# Side-chain replacements in a minibinder for an NTF2 fold immunity protein

The target is an NTF2 fold immunity protein domain-containing protein from Betaproteobacteria.

Target sequence: MDIIEAMNMMRRFENLPEINLASDRAVIKTLNSYFSELHETEKDDEAYFQADSRSEEYKQNSIAKKIEIHKRYWSNHSTFYEPCSLSSMARYDWEKITDVLIQRNDDDDDQLFLFIAKYNMTDTTKMDRTYLLKKFDGKLLIEHAFG

Starting binder sequence: MDDLEFLKKKAKKALDNFIKLFKENPNADPEDFLDEFKEEQRSKYSFFADVLKEIIKSGDPEAIEEYEEAKEELKEFFEKQQKAFKKELERIRR

Backbone model:
Amino acid sequence: MDIIEAMNMMRRFENLPEINLASDRAVIKTLNSYFSELHETEKDDEAYFQADSRSEEYKQNSIAKKIEIHKRYWSNHSTFYEPCSLSSMARYDWEKITDVLIQRNDDDDDQLFLFIAKYNMTDTTKMDRTYLLKKFDGKLLIEHAFG
Amino acid sequence: MDDLEFLKKKAKKALDNFIKLFKENPNADPEDFLDEFKEEQRSKYSFFADVLKEIIKSGDPEAIEEYEEAKEELKEFFEKQQKAFKKELERIRR
């Protein structure tokens, strides 16, 4: 699947009923691992906000941790997505992912893997979560993410 | 065009959700929330820029012009959203 097909598929899926498909263990494993590492930084940020003590040093260190995680899970040409903020909300709690749809073609030359889901930000607010991944030398890396 | 309208629709939904989340989170820092929203916009803009790269490889000059114009329109739309969100954050905390 190329990026134009991914755009067309996302537009098509907006009109489909929510479904729960978990068909690719490698995609799920990669995103679960990525979420878990970022969620640890979110727990630290929550404690920082509750301490009510503003620190530029803390902010720079926390963002640097998120950037280090990003560089391990993302492809090199996607540095535009680098984290630039603290986490005021838990955005990477894997337990809040629902309604997963994973699309790939059956061709061994497949370039992109599409992950579409919902994320339960709060009890009353769900957000869309989309990831496109590409395989590099047998390792899945994230190319794009947006909601 | 369809791709642009899809991303604008998702961006409008994202803005509505961020406003709702900010209201539900009375201790949220407005500056951090604005930065998180800007990250959300940048991901959509970057994705569209990559779509344009593939359109350019096609060599279709009408499609290239259409997508280049759409990218500029998306940028302007996001800048407008940022201004509106900043004003709304200030209003909620007044």
């Amino acid at each position: 699947m190329d990026i134009i097909e991914a755009m067309n598929m996302m537009r098509r899926f907006e009109n489909l009923p929510e479904i729960n498909l978990a068909s690719d263990r490698a995609v799920i494993k990669t995103l679960n691992s990525y979420f878990s590492e970022l969620h640890e930084t979110e727990k630290d940020d929550e404690a920082y906000f509750q301490a009510d003590s503003r620190s530029e040093e803390y902010k720079q260190n926390s963002i640097a941790k998120k950037i280090e995680i990003h560089k391990r899970y993302w492809s090199n040409h996607s540095t535009f997505y680098e984290p630039c903020s603290l986490s005021s909300m838990a955005r990477y709690d894997w337990e809040k992912i629902t309604d997963v749809l994973i699309q790939r073609n059956d061709d061994d030359d497949d370039q992109l893997f599409l992950f579409i889901a919902k994320y339960n930000m709060t009890d009353t607010t769900k957000m869309d979560r989309t990831y496109l991944l590409k395989k590099f030398d047998g390792k899945l890396l994230i190319e794009h993410a947006f909601g | 065009m369809d791709d642009l309208e899809f991303l604008k629709k998702k961006a409008k939904k994202a803005l509505d959700n961020f406003i709702k989340l900010f209201k539900e989170n009375p201790n949220a820092d407005p500056e951090d929330f604005l930065d998180e929203f800007k990250e959300e916009q940048r991901s959509k803009y970057s994705f569209f820029a990559d779509v344009l790269k593939e359109i350019i490889k096609s060599g279709d000059p009408e499609a290239i012009e259409e997508y280049e114009e759409a990218k500029e329109e998306l940028k302007e739309f996001f800048e407008k959203q940022q201004k509106a969100f900043k004003k709304e954050l200030e209003r909620i905390r007044r």

Binding was never measured; every structure and outcome here was computed.

## Round 1: Asp35Asn + Glu36Gln

This pair in the binder's second helix was computed to be favorable. Glu36 had formed a salt bridge with target Arg91 and hydrogen bonded to Ser88. Gln36 instead bonded to the backbone of target Leu86 and Met89, while Asn35 settled against Ser85, which Asp35 had only grazed. Amides can donate hydrogen bonds as well as accept them, which may suit this loop. Both replacements entered the parent, the best design so far.

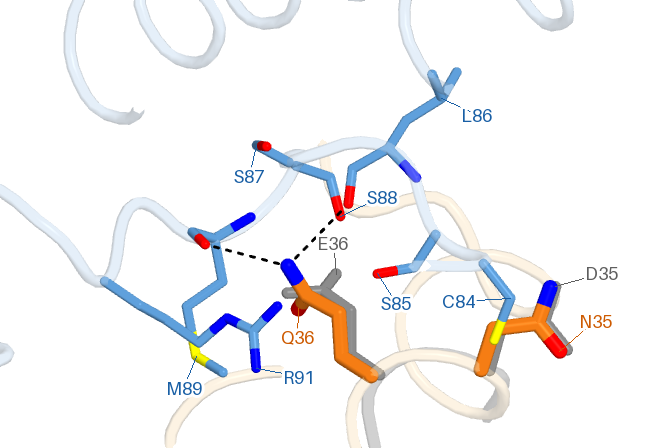
Asp35Asn + Glu36Gln near target Ser85, Leu86, Met89 and Arg91, with old side chains gray, new ones orange and target residues blue. In every panel, a dashed line is a polar contact in that particular model; the discussion ignores those that don't recur across predictions.

## Round 2: Glu39Gln + Arg42Phe

Predicted affinity held steady, and the parent stayed. In the second helix, Gln39 exchanged the glutamate's bonds to target Cys84, Ser85 and Arg91 for a hydrogen bond to the Glu82 backbone. Phe42 lost the arginine's bond to the target Phe80 backbone but lay against Phe80 and Tyr81. Aromatic packing may have offset the polar losses.

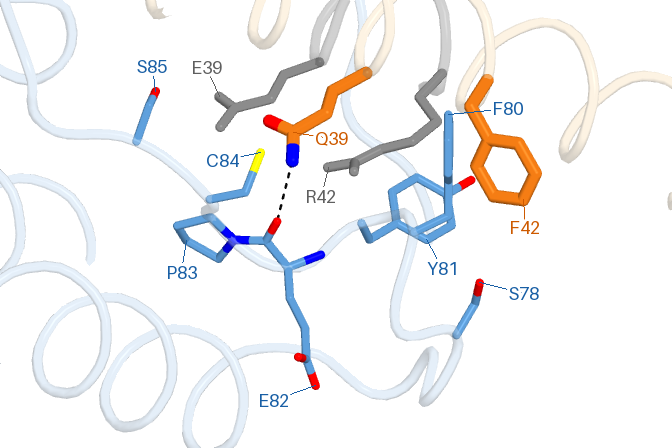
Glu39Gln + Arg42Phe beside target Phe80, Tyr81, Glu82, Cys84 and Ser85.

## Round 3: Leu21Ser + Asp32Tyr

These replacements were predicted to be severely damaging and were discarded. Leu21, in the first helix, had covered target Met89, Met121 and Thr125; the small, polar serine reached only Met89. Tyr32, in the second helix, lay along target Leu86 to Ser88 without the aspartate's hydrogen bonds. Either loss could have been responsible.

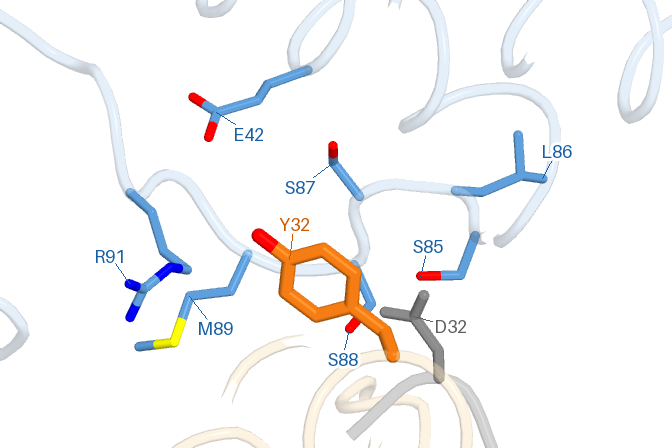
Asp32Tyr with target Leu86, Ser87, Ser88 and Arg91.

## Round 4: Asp2Ser + Phe6Lys

Predicted affinity fell, so neither first-helix replacement was kept. Ser2 gave up a salt bridge to target Arg11. Phe6 had rested on target Met7, Met10, Arg11 and Glu14, whereas Lys6 paired with Glu14 and brought positive charge near Arg11. Lost packing and less suitable charges were both plausible costs.

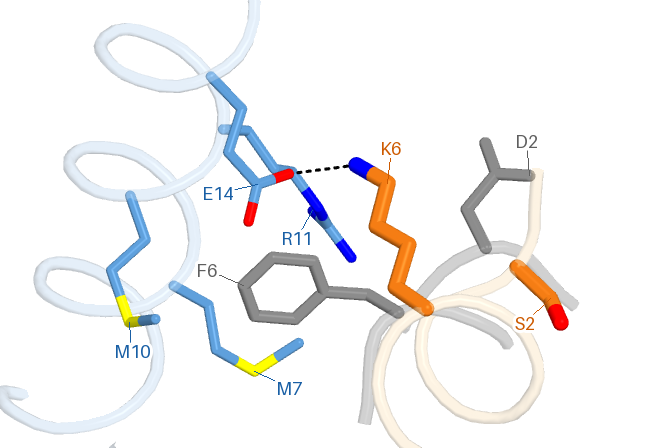
Asp2Ser + Phe6Lys near target Met7, Met10, Arg11 and Glu14.

## Round 5: Glu31Gln + Asn35Ile

This second-helix pair was predicted to be tolerated, with no gain over the parent. Gln31 lost the salt bridge to target Lys59, while Ile35 extended the contact at Ser85 to Cys84. Position 35 apparently did not require a polar side chain.

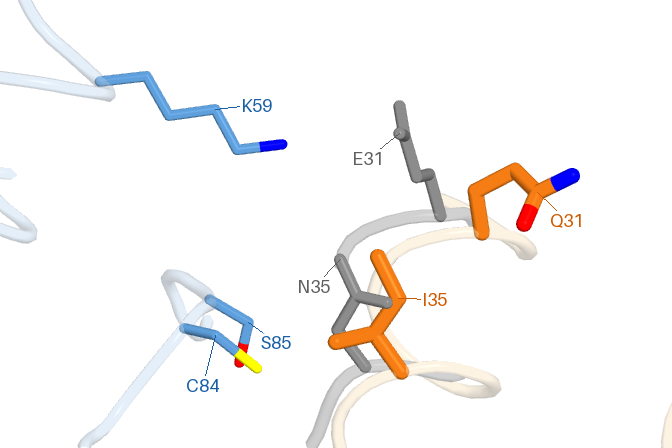
Glu31Gln + Asn35Ile with target Lys59, Cys84 and Ser85.

## Round 6: Asp2Tyr + Glu39Ala

The computed effect was neutral, leaving the parent in place. Tyr2 leaned on target Arg11 instead of pairing with its charge. Ala39 lost all the glutamate's bonds to target Cys84, Ser85 and Arg91, although binder Asp32 picked up a salt bridge to Arg91. As in round 2, the well-connected Glu39 appeared dispensable.

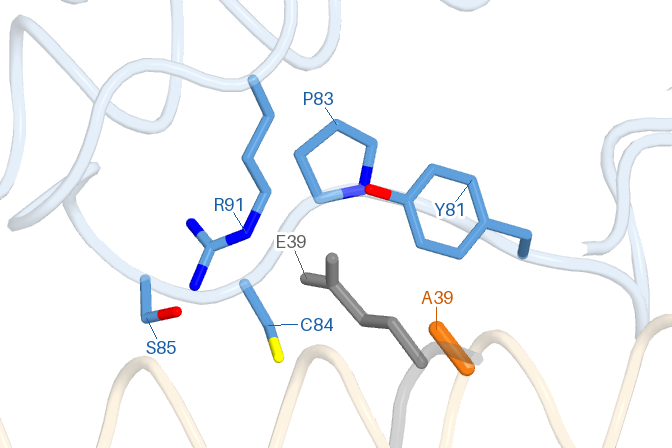
Glu39Ala near target Cys84, Ser85 and Arg91.

## Round 7: Arg42Asn + Ser43Thr

Neither a gain nor a loss of affinity was predicted, and the pair was not adopted. In the second helix, the shorter Asn42 left target Phe80 and only brushed Tyr81. Thr43 packed against target Tyr81 and Ala145, replacing the serine's hydrogen bond to the Ala145 backbone and its contact with Phe146. There seemed to be room for an extra methyl group.

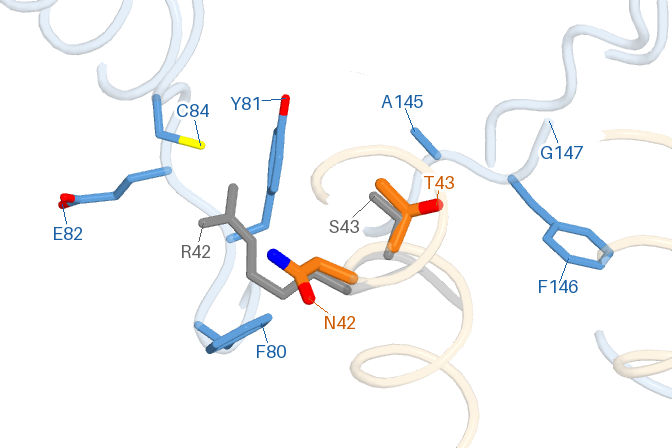
Arg42Asn + Ser43Thr with target Phe80, Tyr81, Ala145 and Phe146.

## Round 8: Asp2Tyr + Phe33Tyr

This combination was expected to reduce affinity sharply and was dropped. Tyr2 again traded its salt bridge for packing on target Arg11. Tyr33, in the second helix, kept the phenylalanine's contact with target Met89 and added Ser88, so the contacts offered little explanation. Since Asp2Tyr had been tolerated in round 6, suspicion fell on the new hydroxyl at position 33.

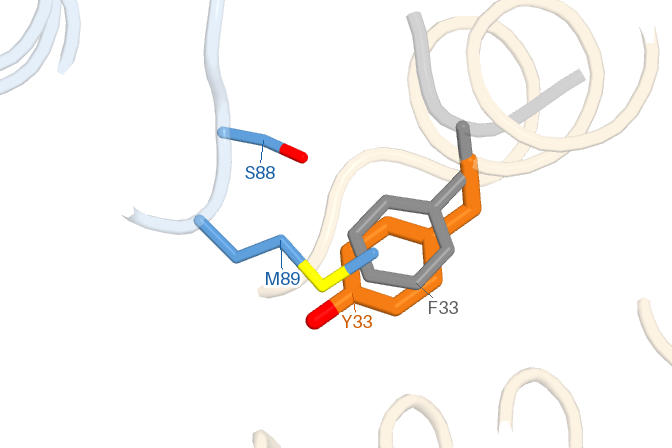
Phe33Tyr beside target Ser88 and Met89.

## Round 9: Phe6Glu + Phe33Tyr

Predicted affinity fell steeply, and the parent stood. Glu6 abandoned the ring's packing on target Met7, Met10 and Glu14 and scarcely reached Arg11. Tyr33 still touched target Met89. Both designs containing it had fared very poorly, perhaps because its hydroxyl lost water without finding a partner, but it was never tested alone.

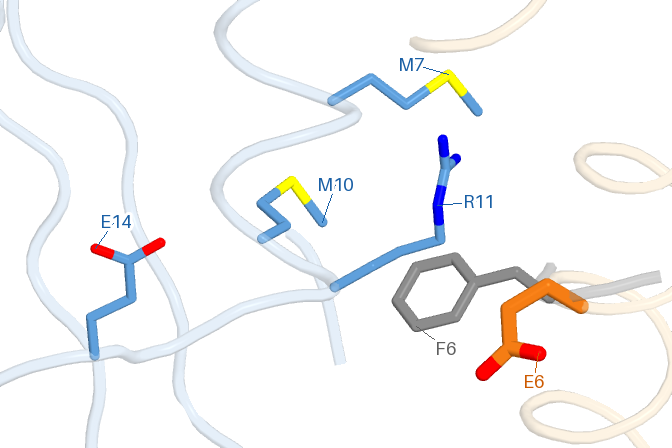
Phe6Glu with target Met7, Met10, Arg11 and Glu14.

## Round 10: Asp3Val + Asn25Thr

These replacements were expected to enhance affinity, and both entered the parent. Val3, in the first helix, lost the aspartate's contacts with target Met7 and Arg11. Thr25, in the loop between the first two helices, only skimmed target Ser88 and Met89, much as the asparagine had skimmed Ser88.

Nearby, binder Glu24 gained packing on target Thr122 and a hydrogen bond to Thr125, and binder Asp29 made a backbone hydrogen bond with Ser88. The benefit may therefore have come indirectly, through a shift in how the binder sat, and could not be assigned to either replacement.

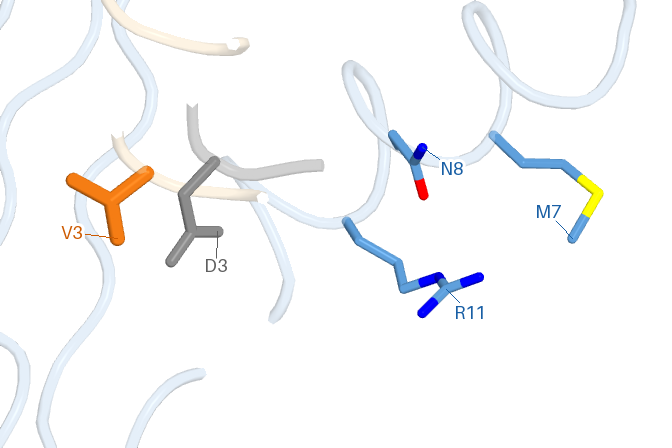
Asp3Val near target Met7, Asn8 and Arg11.

## Round 11: Phe6Lys + Ala14Asn

This first-helix pair was predicted to be tolerated but brought no advance and was not kept. In the new parent, Phe6 rested on target Phe146; Lys6 lost that contact and only approached Arg11. Asn14 grazed target Met127, whereas the alanine had grazed Gly147. The contrast with round 4 suggested that the cost of Phe6Lys depended on the parent or the accompanying replacement.

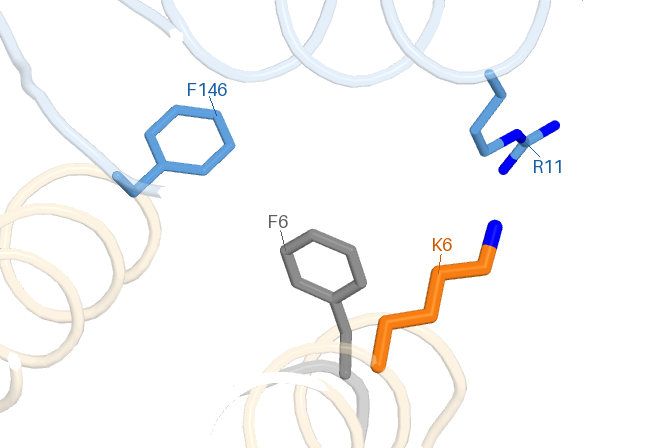
Phe6Lys with target Arg11 and Phe146.

## Round 12: Phe18Tyr + Glu40Asp

Predicted affinity was essentially unchanged, as was the parent. Tyr18, in the first helix, preserved the ring's packing on target Met89 and Met127, so a hydroxyl seemed acceptable here. The shorter Asp40, in the second helix, lost the salt bridge to target Arg91 at no evident cost.

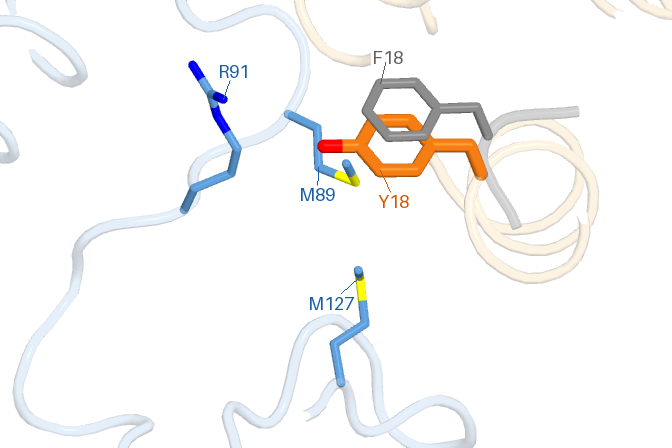
Phe18Tyr beside target Met89, Arg91 and Met127.

## Round 13: Ile55Val + Arg93Lys

The pair was computed to be neutral and was not carried forward. Position 55, in the second helix, and position 93, at the binder's tail, made no lasting target contact before or after. Conservative changes at such sites would be expected to matter little.

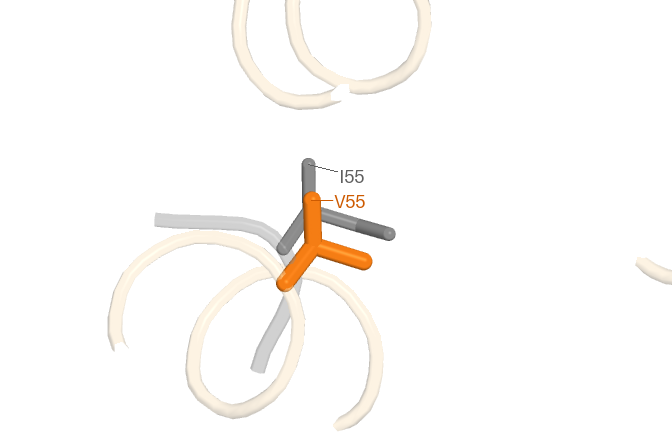
Ile55Val, with no target residue near enough to be drawn.

## Round 14: Lys20Arg + Arg42Tyr

Expected affinity stayed level, and the parent was retained. Arg20, in the first helix, packed against target Thr125, to which the lysine had hydrogen bonded. Tyr42 kept contact with target Tyr81 but lost Cys84. With phenylalanine, asparagine and tyrosine all accommodated, position 42 looked permissive.

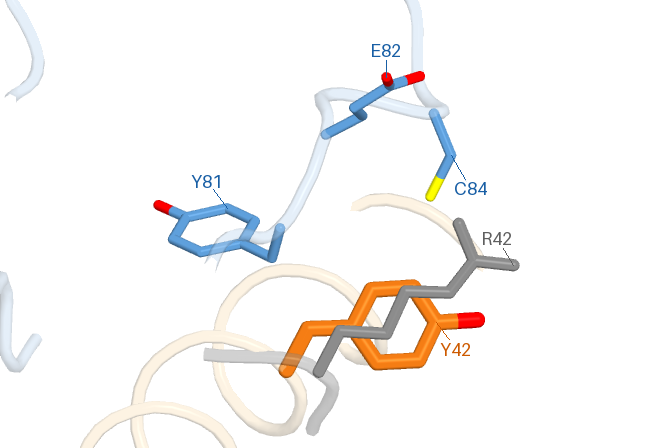
Arg42Tyr near target Tyr81, Glu82 and Cys84.

## Round 15: Phe6Leu + Asp29Tyr

These replacements were computed to be unfavorable and were set aside. Leu6 contacted target Met10 and Glu14 instead of Phe146. In the binder's loop, Tyr29 still touched target Phe49 but lost the backbone hydrogen bond with Ser88, and binder Asp32 lost its bond to the Leu86 backbone. Since Phe6 had been replaceable in round 11, a disturbed loop seemed the likelier cause.

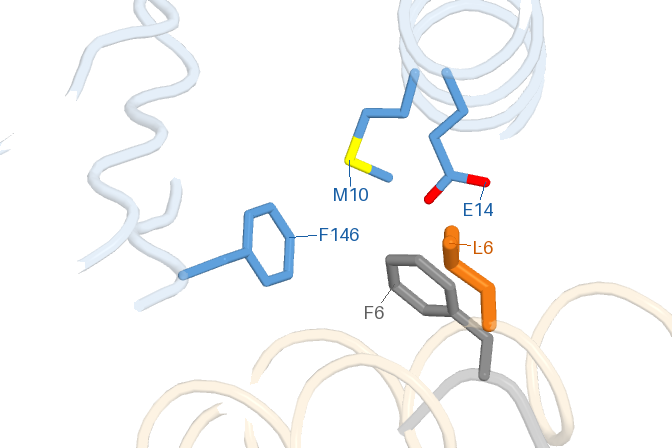
Phe6Leu with target Met10, Glu14 and Phe146.

## Round 16: Phe18Val + Lys53Ser

Predicted affinity fell, and the parent was unchanged. Phe18 had spanned target Met89 and Met127, whereas the smaller valine hardly reached Met127. Ser53, in the second helix, lost the lysine's hydrogen bond to target Thr79. Together with round 12, this suggested a need for a ring at position 18, though the loss at 53 may have contributed.

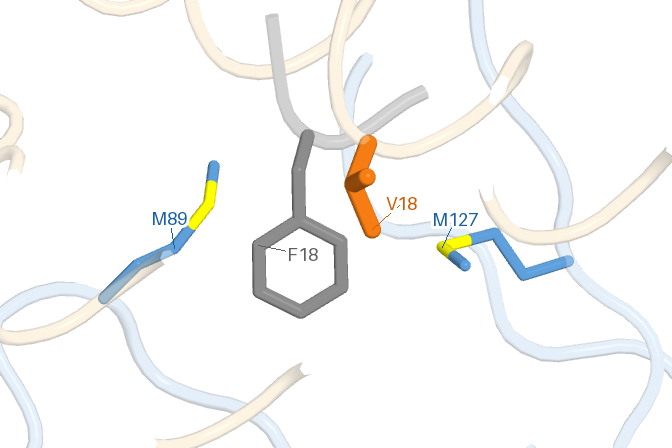
Phe18Val beside target Met89 and Met127.

## Round 17: Asp29His + Ser43Pro

The pair was predicted to be highly damaging and was rejected. His29 lost the aspartate's contacts with target Phe49 and Ser88, and binder Asp32 came away from Leu86. Pro43 touched target Tyr81 and Ala145 but lacked the serine's hydrogen bond. Threonine had lost that bond harmlessly in round 7, so any cost at 43 more likely reflected proline's tendency to distort a helix.

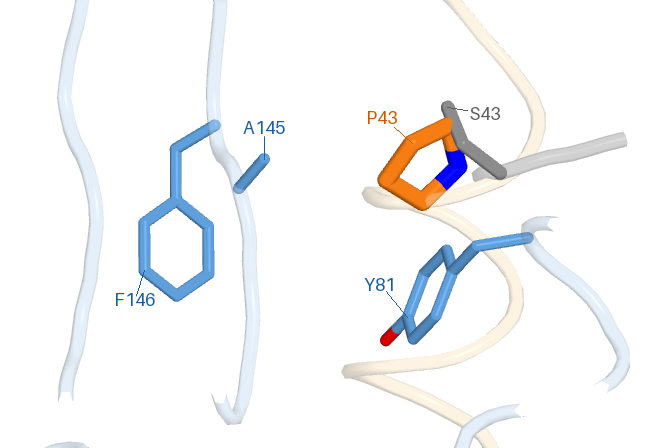
Ser43Pro with target Tyr81, Ala145 and Phe146.

## Round 18: Asn27Gly + Phe33Leu

These replacements were predicted to be tolerated, without displacing the parent. Gly27, in the binder's loop, gave up packing on target Phe49 and Gln50. Leu33 lost target Ser88 but stayed on Met89, suggesting that position 33 needed nonpolar character more than an aromatic ring.

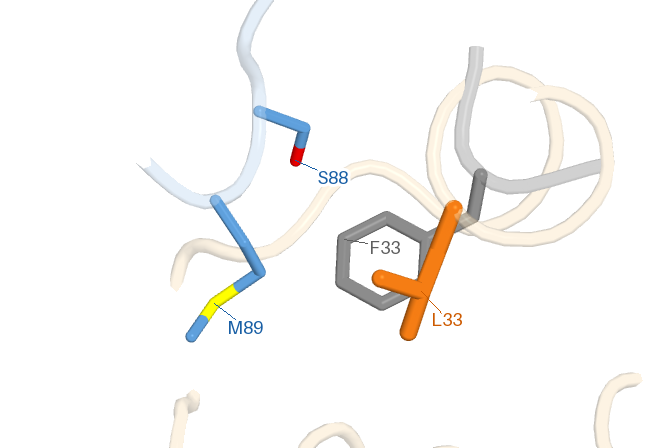
Phe33Leu near target Ser88 and Met89.

## The final design

The best design was the parent from round 10, carrying Asp3Val + Asn25Thr + Asp35Asn + Glu36Gln. It was predicted to be far more favorable than the start, with a confidently modelled interface.

Final binder sequence: MDVLEFLKKKAKKALDNFIKLFKETPNADPEDFLNQFKEEQRSKYSFFADVLKEIIKSGDPEAIEEYEEAKEELKEFFEKQQKAFKKELERIRR

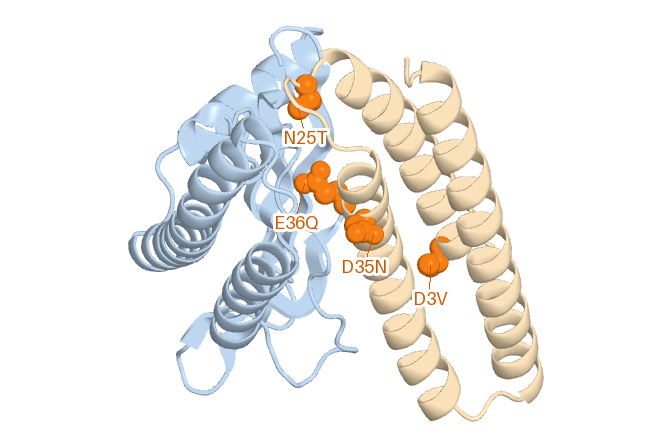
The final complex, with the target pale blue, the binder pale orange and side chains that differ from the start as orange spheres.

## What this target wants from a binder

Because replacements came in pairs, preferences at single positions remain inferences. The predictions favored nonpolar cover for target Met89, Met121 and Met127: an aromatic ring at binder position 18, leucine at 21, and phenylalanine or leucine at 33.

Along the target loop from Leu86 to Met89, they favored hydrogen bonding from binder Asp29, Asp32 and Gln36, accompanied by asparagine or isoleucine at 35. Val3 and Thr25 were favored together despite making almost no direct contact.

Farther along, a small serine or threonine at binder position 43 suited target Tyr81 and Ala145. Binder Phe47 and Asp50 contacted target Phe146 and His144, respectively, but were never varied. Binder positions 39, 40 and 42 accepted changes, and individual salt bridges often appeared expendable.

The predictions argued against tyrosine at binder position 33, proline at 43, small side chains at 18 or 21, and bulky rings at 29 or 32. Replacing Phe6 also warranted caution, since only one such design matched its parent.